Client: A phenylalanine catches my eye, the second of two in a row on a strand of my target, a DUF4325 domain-containing protein from Chromatiaceae.

The target sequence is: MNPTPERQLVPLQHAAERHFFGMRHAAVPERERIEGFLSEGFEVVIDFAGAAVTQSFVDELVGRLILEQGPGVLQRLVFKNCTDDTRAILRFVAADRLDQYLKNNTH

My starting design, an 87-residue minibinder, is: MTLREALLEFLGLDGPEGGSMRVAELPDERVRITYVRHSRRGSREETFTVTKEELREVLREVKEEVRERGVDDPDVDMALEWLEEFL

Predicted complex (target, then binder):
């Protein structure tokens, strides 16, 4: 097995409390942390345990990364502990932004 | 700041910034609500301990404000539904 690149963990829950990330703006600090790690050559693990998220939050967190850096960024992101709802949102956001990226870059 | 004011900021209805919210259930039908305001200069937290009855009343007031302002935002709806799970 080839060595995995170094990984940094971005936990969305920081306490044993239930946490809601509903607003798009709430994603900005976490996205900036992820961007910083990516710029340093790391892969990033985003841990959704204990977090409730909306489509708007996920789009700002991950969707913007896809649009700005290209879909290859998805190979450097690991999504852990997603509920079925969160996983569905992630799939939708990734597909939507991939499609948008390809339209922007096909001609 | 009051809990009502924190909820309106959390929902994105007041002020230029929103945030996230943590909730812990406590004994004697109380909850601890922590509103976390995120900014580029760091995070600020406001913590409230209220009874579920007090939370119910504040949520009723906030929902009425949402309706009066004509807000139609699925994120706001989901946030309010999430908070009602603690009642």
């Amino acid at each position: 097995m080839n060595p995995t690149p170094e990984r940094q963990l971005v936990p969305l829950q920081h306490a044993a409390e239930r946490h809601f990330f509903g607003m798009r703006h709430a994603a900005v600090p976490e996205r900036e942390r992820i961007e910083g790690f990516l710029s340093e050559g790391f892969e990033v693990v985003i841990d959704f345990a204990g977090a409730a998220v909306t489509q708007s939050f996920v789009d700002e967190l991950v969707g913007r990364l896809i649009l700005e850096q290209g879909p290859g960024v998805l190979q450097r992101l690991v999504f852990k502990n997603c509920t079925d709802d969160t996983r569905a949102i992630l799939r939708f956001v990734a597909a939507d932004r991939l499609d948008q990226y390809l339209k922007n870059n096909t001609h | 700041m009051t809990l009502r004011e924190a909820l309106l900021e959390f929902l994105g209805l007041d002020g230029p910034e929103g945030g996230s919210m943590r909730v812990a259930e406590l004994p004697d039908e109380r909850v601890r609500i922590t509103y976390v305001r995120h900014s580029r200069r760091g995070s600020r937290e406001e913590t409230f301990t209220v009874t579920k009855e007090e939370l119910r009343e504040v949520l009723r007031e906030v929902k009425e404000e949402v309706r009066e302002r004509g807000v139609d935002d699925p994120d706001v709806d989901m946030a309010l539904e999430w908070l009602e799970e603690f009642l």

Consultant: That is the target's Phe21. All the structures and binding effects we discuss are computed, not measured. Each variant is compared with the baseline, meaning the best design so far. For now that is your starting design, which the predictions cannot place reliably on the target, so none of its residues has established contacts.

Client: Take E17N, in a binder loop. Is it an upgrade over the baseline for binding?

Consultant: No, it's predicted to be a sideways move. Replacing the negative charge with a neutral amide leaves the placement uncertain.

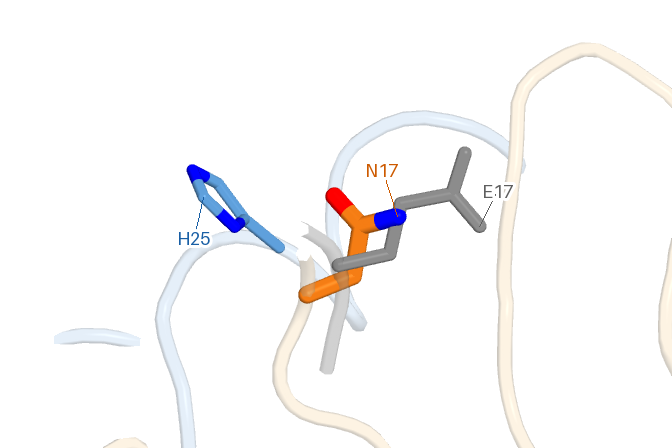
E17N near the target's His25, with the old side chain gray, the new one orange and target residues blue. Dashes in these pictures mark polar contacts in a single prediction; a bond that most other predictions lack is treated as absent in the text.

Client: Can A79Y, in the binder's third helix, be regarded as beneficial for engaging the target?

Consultant: No, it is predicted to be detrimental. Tyrosine needs far more room than alanine, but with no dependable pose, crowding is only a guess.

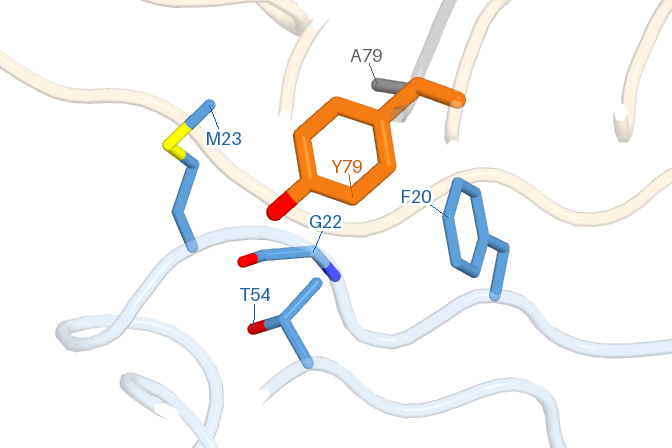
A79Y with the target's Phe20, Gly22, Met23 and Thr54.

Client: True or false: G19L, on the binder's first strand, makes it bind less tightly than the baseline.

Consultant: False; predicted binding is roughly equal. Leucine adds bulk and restricts the backbone, yet no clear docking emerges.

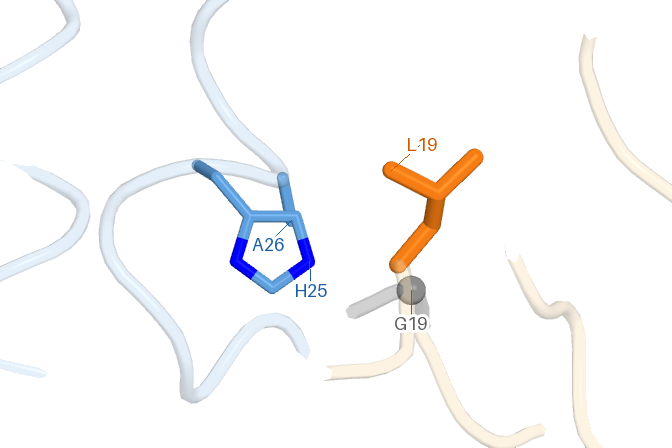
G19L with the target's His25 and Ala26.

Client: Now G19S, with H38F on the second strand and W82F in the third helix. Is that an upgrade?

Consultant: No, the prediction is a downgrade. The pose stays unresolved, and the blame cannot be divided among the substitutions.

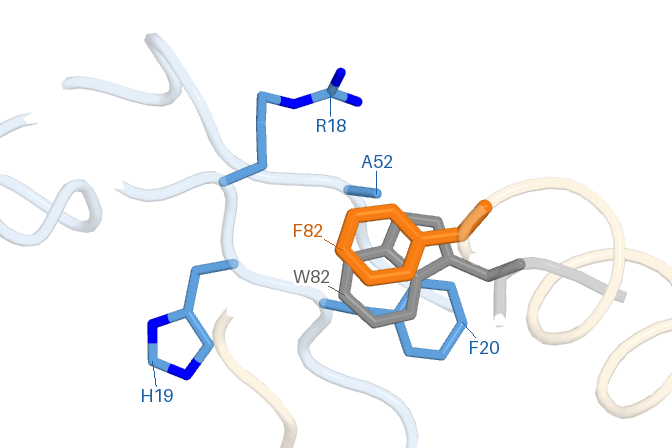
W82F with the target's Arg18, His19, Phe20 and Ala52.

Client: Is R40K, in a binder loop, beneficial?

Consultant: No, it is inconsequential in the predictions. The positive charge is preserved, and the binder still has no definite position.

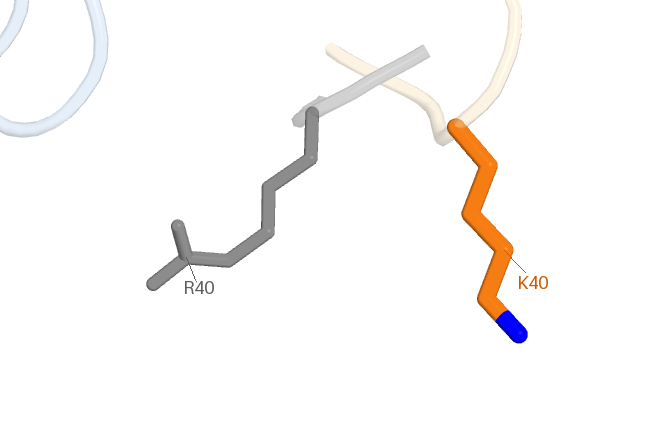
R40K, with the old binder laid onto the new pose and no target residue close enough to draw.

Client: True or false: R22G and V23L on the first strand, plus M78N in the third helix, weaken binding.

Consultant: False; computed binding is about level, and the docking remains doubtful. Opposing effects could be hidden in such a combination.

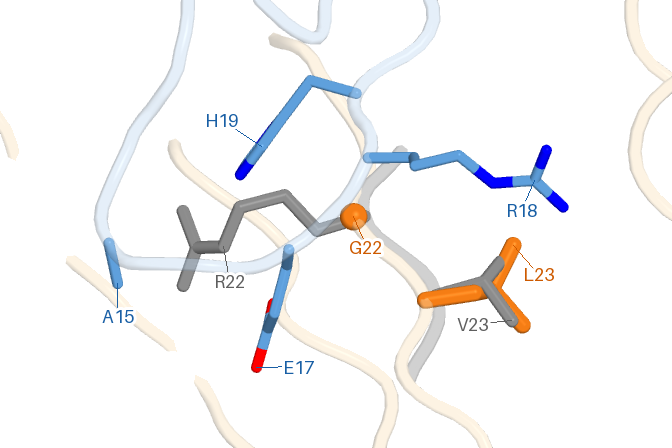
R22G and V23L with the target's Ala15, Glu17, Arg18 and His19.

Client: Is R22Q, paired with R32Y on the second strand, an upgrade?

Consultant: No, it's a predicted downgrade. Both substitutions remove a positive charge, but there is no trustworthy interface to show whether that matters.

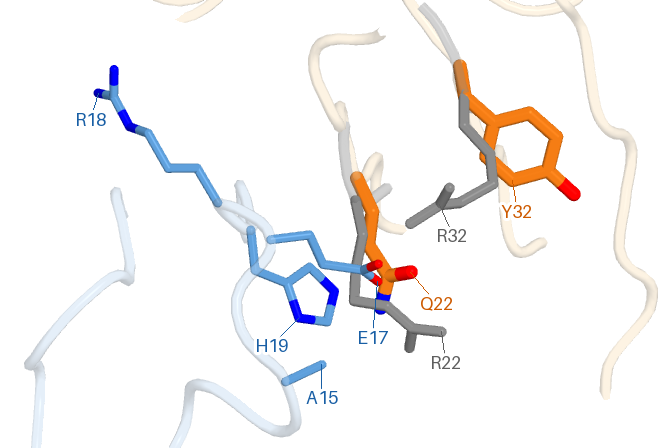
R22Q and R32Y with the target's Ala15, Glu17, Arg18 and His19.

Client: Does A24V, on the first strand, count as beneficial?

Consultant: No, it is expected to be inconsequential. Valine generally suits strands, but here it settles nothing, and the starting design remains the baseline.

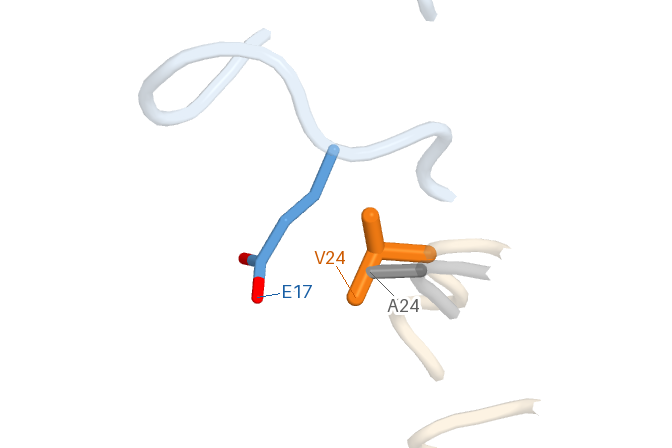
A24V with the target's Glu17.

Client: True or false: V23L alone, where the binder's Val23 has no known partner, binds less tightly than the baseline.

Consultant: False; it is predicted to bind far more tightly, and becomes the baseline. A credible pose appears, with the backbone of the binder's Leu23 hydrogen-bonded to that of the target's His19, as in strand pairing. Valine could make that bond too, so leucine's effect is probably indirect. The same substitution brought no gain alongside R22G and M78N, which suggests that one or both cancel it.

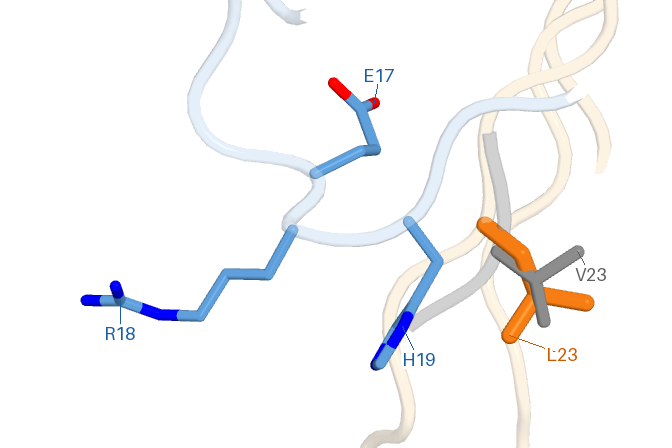
V23L with the target's Glu17, Arg18 and His19.

Client: Next come R22Y, L23V and V58A. The binder's Arg22 lies against the target's Ala15, Glu17 and Phe20, forming a salt bridge with that glutamate. Leu23 has its backbone bond, and Val58, in the second helix, has no lasting hold on the target. An upgrade?

Consultant: Yes, it's a predicted upgrade, and all three carry forward. The binder's Tyr22 rests against the target's Gln13, Arg18 and Phe20, while the restored Val23 keeps the bond to His19. Ala58 stays out of the interface, and the binder's Asp75 loses touch with the target's Met23. An aromatic ring beside arginine and phenylalanine may more than repay the lost salt bridge, though this variant cannot separate the contributions.

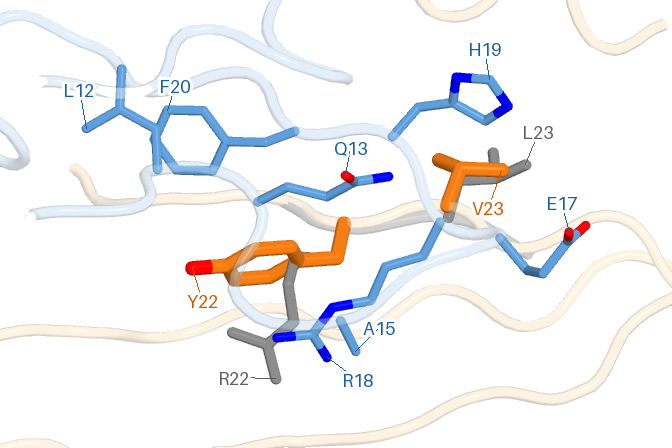
R22Y and L23V with target residues including Gln13, Glu17, Arg18, His19 and Phe20.

Client: What about P16E with G19V? The binder's Pro16, in a loop, has no regular partner on the target, while Gly19 hydrogen-bonds backbone to backbone with the target's Met23. Is the pair beneficial?

Consultant: No, it is predicted to be highly detrimental, and the defined pose disappears. Removing proline loosens a backbone and replacing glycine restricts one, so either could disturb this stretch.

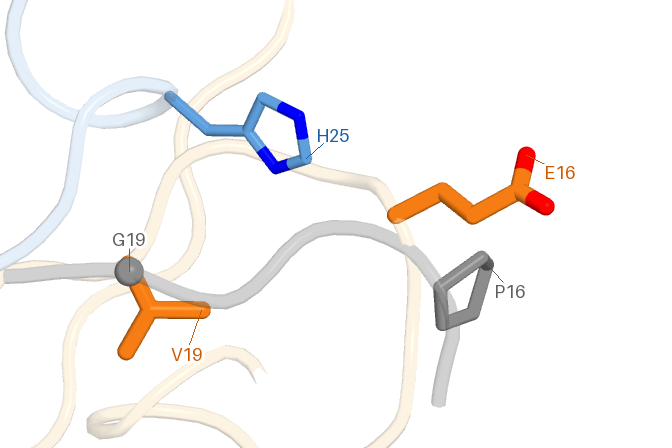
G19V and P16E with the target's His25.

Client: True or false: G19V by itself, at that same link to the target's Met23, weakens binding.

Consultant: True, predicted binding is far weaker, again without a reliable placement. So the valine is enough to cause a loss without P16E. In this baseline, the pairing with Met23 may depend on glycine's small size or flexibility.

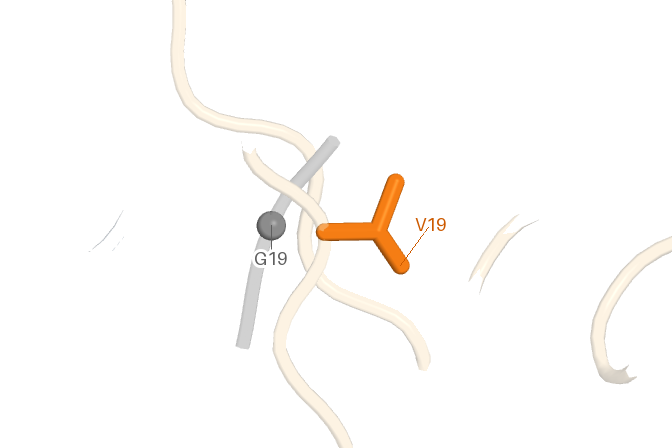
G19V, with no target residue close enough to draw.

Client: Y22R puts arginine back where the binder's tyrosine meets the target's Gln13, Arg18 and Phe20. Is that an upgrade?

Consultant: No, it's a steep predicted downgrade, and the docking becomes uncertain. This isolates the tyrosine's value, probably as a broad face for packing. Arginine did support a pose when the binder had Leu23 and Val58, so its suitability depends on the rest of the sequence.

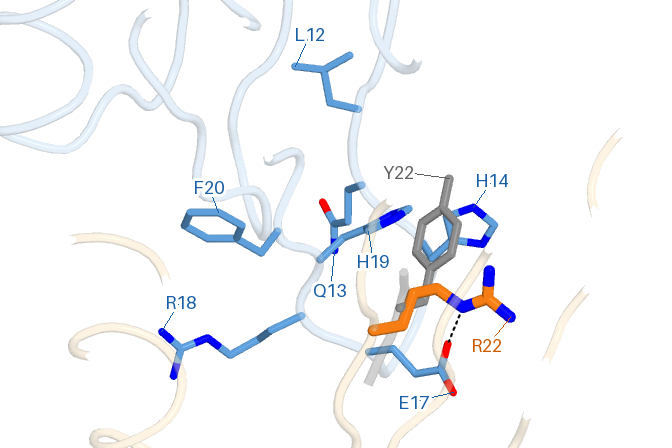
Y22R with target residues including Gln13, His14, Glu17, Arg18 and Phe20.

Client: Can D14Y with P16E be regarded as beneficial? Both binder residues sit in a loop, and neither consistently touches the target.

Consultant: No, the pair is predicted to be detrimental. The new side chains find no stable partners either, but contacts shift elsewhere. The backbone of the binder's Gly18 gains a hydrogen bond to the target's His25, while the binder's Glu17 leaves that histidine. The binder's Gly19 loses its bond to Met23, and its Trp82 parts from Ala52. The loop may be shaping how the neighbouring strand meets the target.

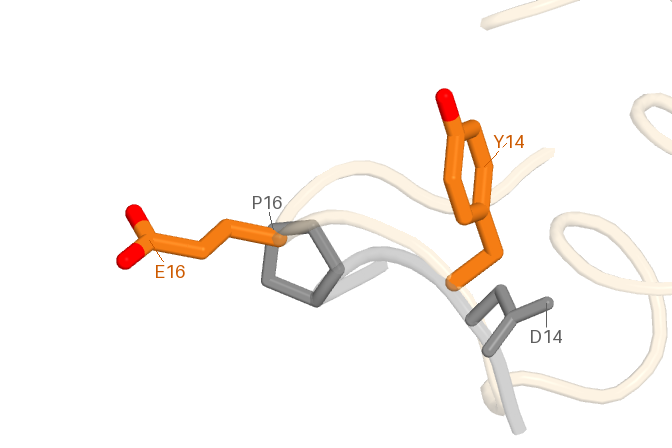
D14Y and P16E, with no target residue close enough to draw.

Client: In the binder's third helix, Met78 nestles against the target's Phe21, Val53 and Thr54, and Ala79 also touches Phe21. True or false: M78Q with A79W binds less tightly than the baseline.

Consultant: True, it is expected to bind far less tightly. The binder's Gln78 keeps only Thr54. Its Trp79 lies against the target's Phe21 and Met23 and hydrogen-bonds to the Phe21 backbone.

Other contacts are traded as well. The binder's Tyr22 gains the target's His14, Val23 gains Phe21 and Trp82 gains Val53. However, Trp82 loses the target's His19 and Phe20, and the bond from the binder's Gly19 to Met23 breaks. The bulky tryptophan may displace the helix, or glutamine may be too polar; the two effects cannot be separated. New contacts need not add up to a better fit.

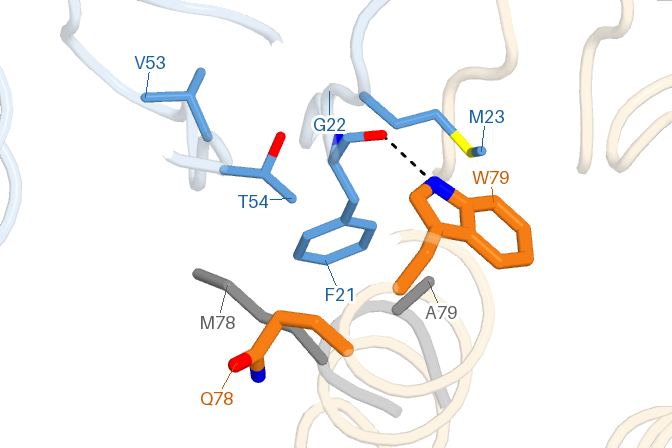
A79W and M78Q with the target's Phe21, Gly22, Met23, Val53 and Thr54.

Client: Now G19V with S43T. The binder's Gly19 has its backbone bond to the target's Met23, and Ser43, on the third strand, makes no persistent contact. Is this an upgrade?

Consultant: Yes, it's an upgrade in the predictions, and both substitutions enter the baseline. The backbone of the binder's Val19 now hydrogen-bonds to the target's His25, as do the backbones of Phe10 and Gly18, and Tyr22 reaches the target's His14. In exchange, the binder's Met21 loses its backbone bond with the target's Phe21, and Trp82 leaves Ala52.

Since G19V alone fared so badly, S43T makes the difference here, although Thr43 has no regular target contact to explain it. Threonine favors strands and may help the binder hold a shape that accommodates valine. Its effect without G19V is unknown.

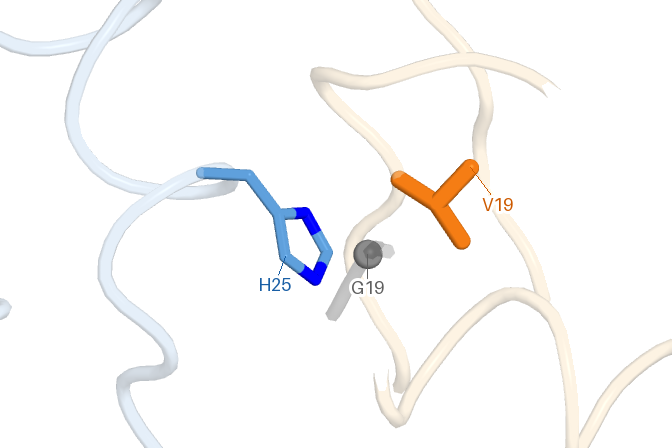
G19V with the target's His25.

Client: Is M78E beneficial? In this baseline, the binder's Met78 leans on the target's Phe21.

Consultant: No, it is computed to be severely detrimental. Glu78 still touches Phe21, and the binder's Ser20 gains contact with the target's Phe20. The likely problem is chemical: a carboxylate is costly to strip of water, and a phenyl ring offers little in return. That also fits the poor showing of the variant with Gln78, although the earlier one with Asn78 had no clear pose to judge by.

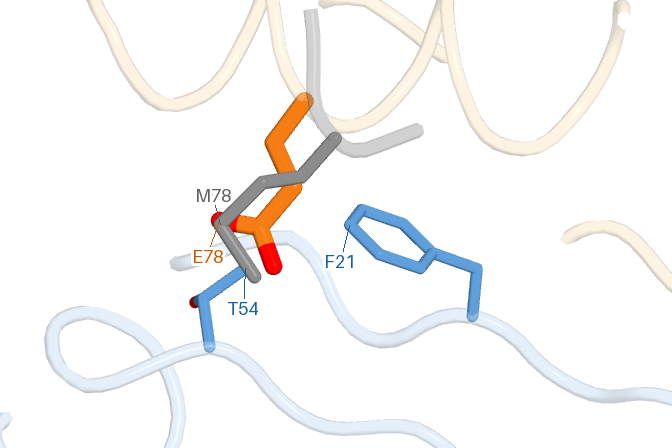
M78E with the target's Phe21 and Thr54.

Client: The binder's Gly18, in the loop before the first strand, shares a backbone hydrogen bond with the target's His25. True or false: G18L weakens binding.

Consultant: True, it binds far less tightly in the predictions, and no convincing pose survives. Glycine probably allows a bend or a close approach to His25 that leucine cannot manage.

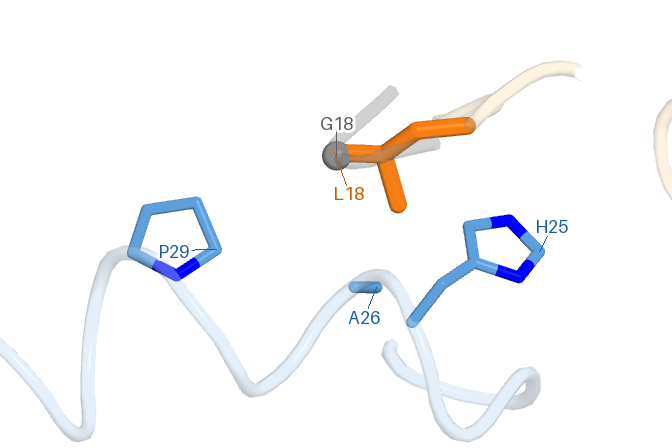
G18L with the target's His25, Ala26 and Pro29.

Client: Which design comes out best overall?

Consultant: The baseline carrying G19V, R22Y, S43T and V58A, with valine back at position 23. It is predicted to bind far better than the starting design, and its interface is modelled with confidence.

Its sequence is: MTLREALLEFLGLDGPEGVSMYVAELPDERVRITYVRHSRRGTREETFTVTKEELREALREVKEEVRERGVDDPDVDMALEWLEEFL

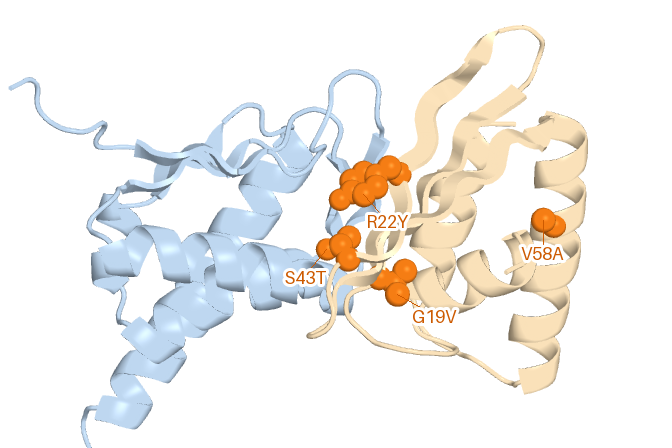
The final complex, with the target pale blue, the binder pale orange and the side chains that differ from the start shown as orange spheres.

Client: So what does this target want from a binder?

Consultant: The predictions favor nonpolar cover for the target's Phe21, supplied by the binder's Phe10, Met78, Ala79 and Trp82. Methionine at 78 does much better than glutamate. Position 79 seems best kept small, since the tyrosine and tryptophan variants both lost ground, though the first lacked a clear pose and the second carried another substitution.

They also favor aromatic side chains along the target's Arg18, His19 and Phe20. The binder's Tyr22 meets Arg18 and Phe20 as well as Gln13 and His14, Trp82 spans His19 and Phe20, and Phe86 adds to His19. Of these, only the tyrosine is supported by a lone substitution.

Backbone hydrogen bonds secure the arrangement, from the binder's Val23 to the target's His19, and from Phe10, Gly18 and Val19 to His25, which the binder's Glu17 also touches. Further contacts, not probed on their own, put the binder's His38 against the target's Pro29, and its Asp75 against Met23 and Thr54 with a hydrogen bond to Ser56.

In this design, the predictions favor keeping glycine at 18 and using valine at 19 only together with Thr43. They argue against a negative charge at 78, a return to arginine at 22, and the D14Y and P16E pair in the loop.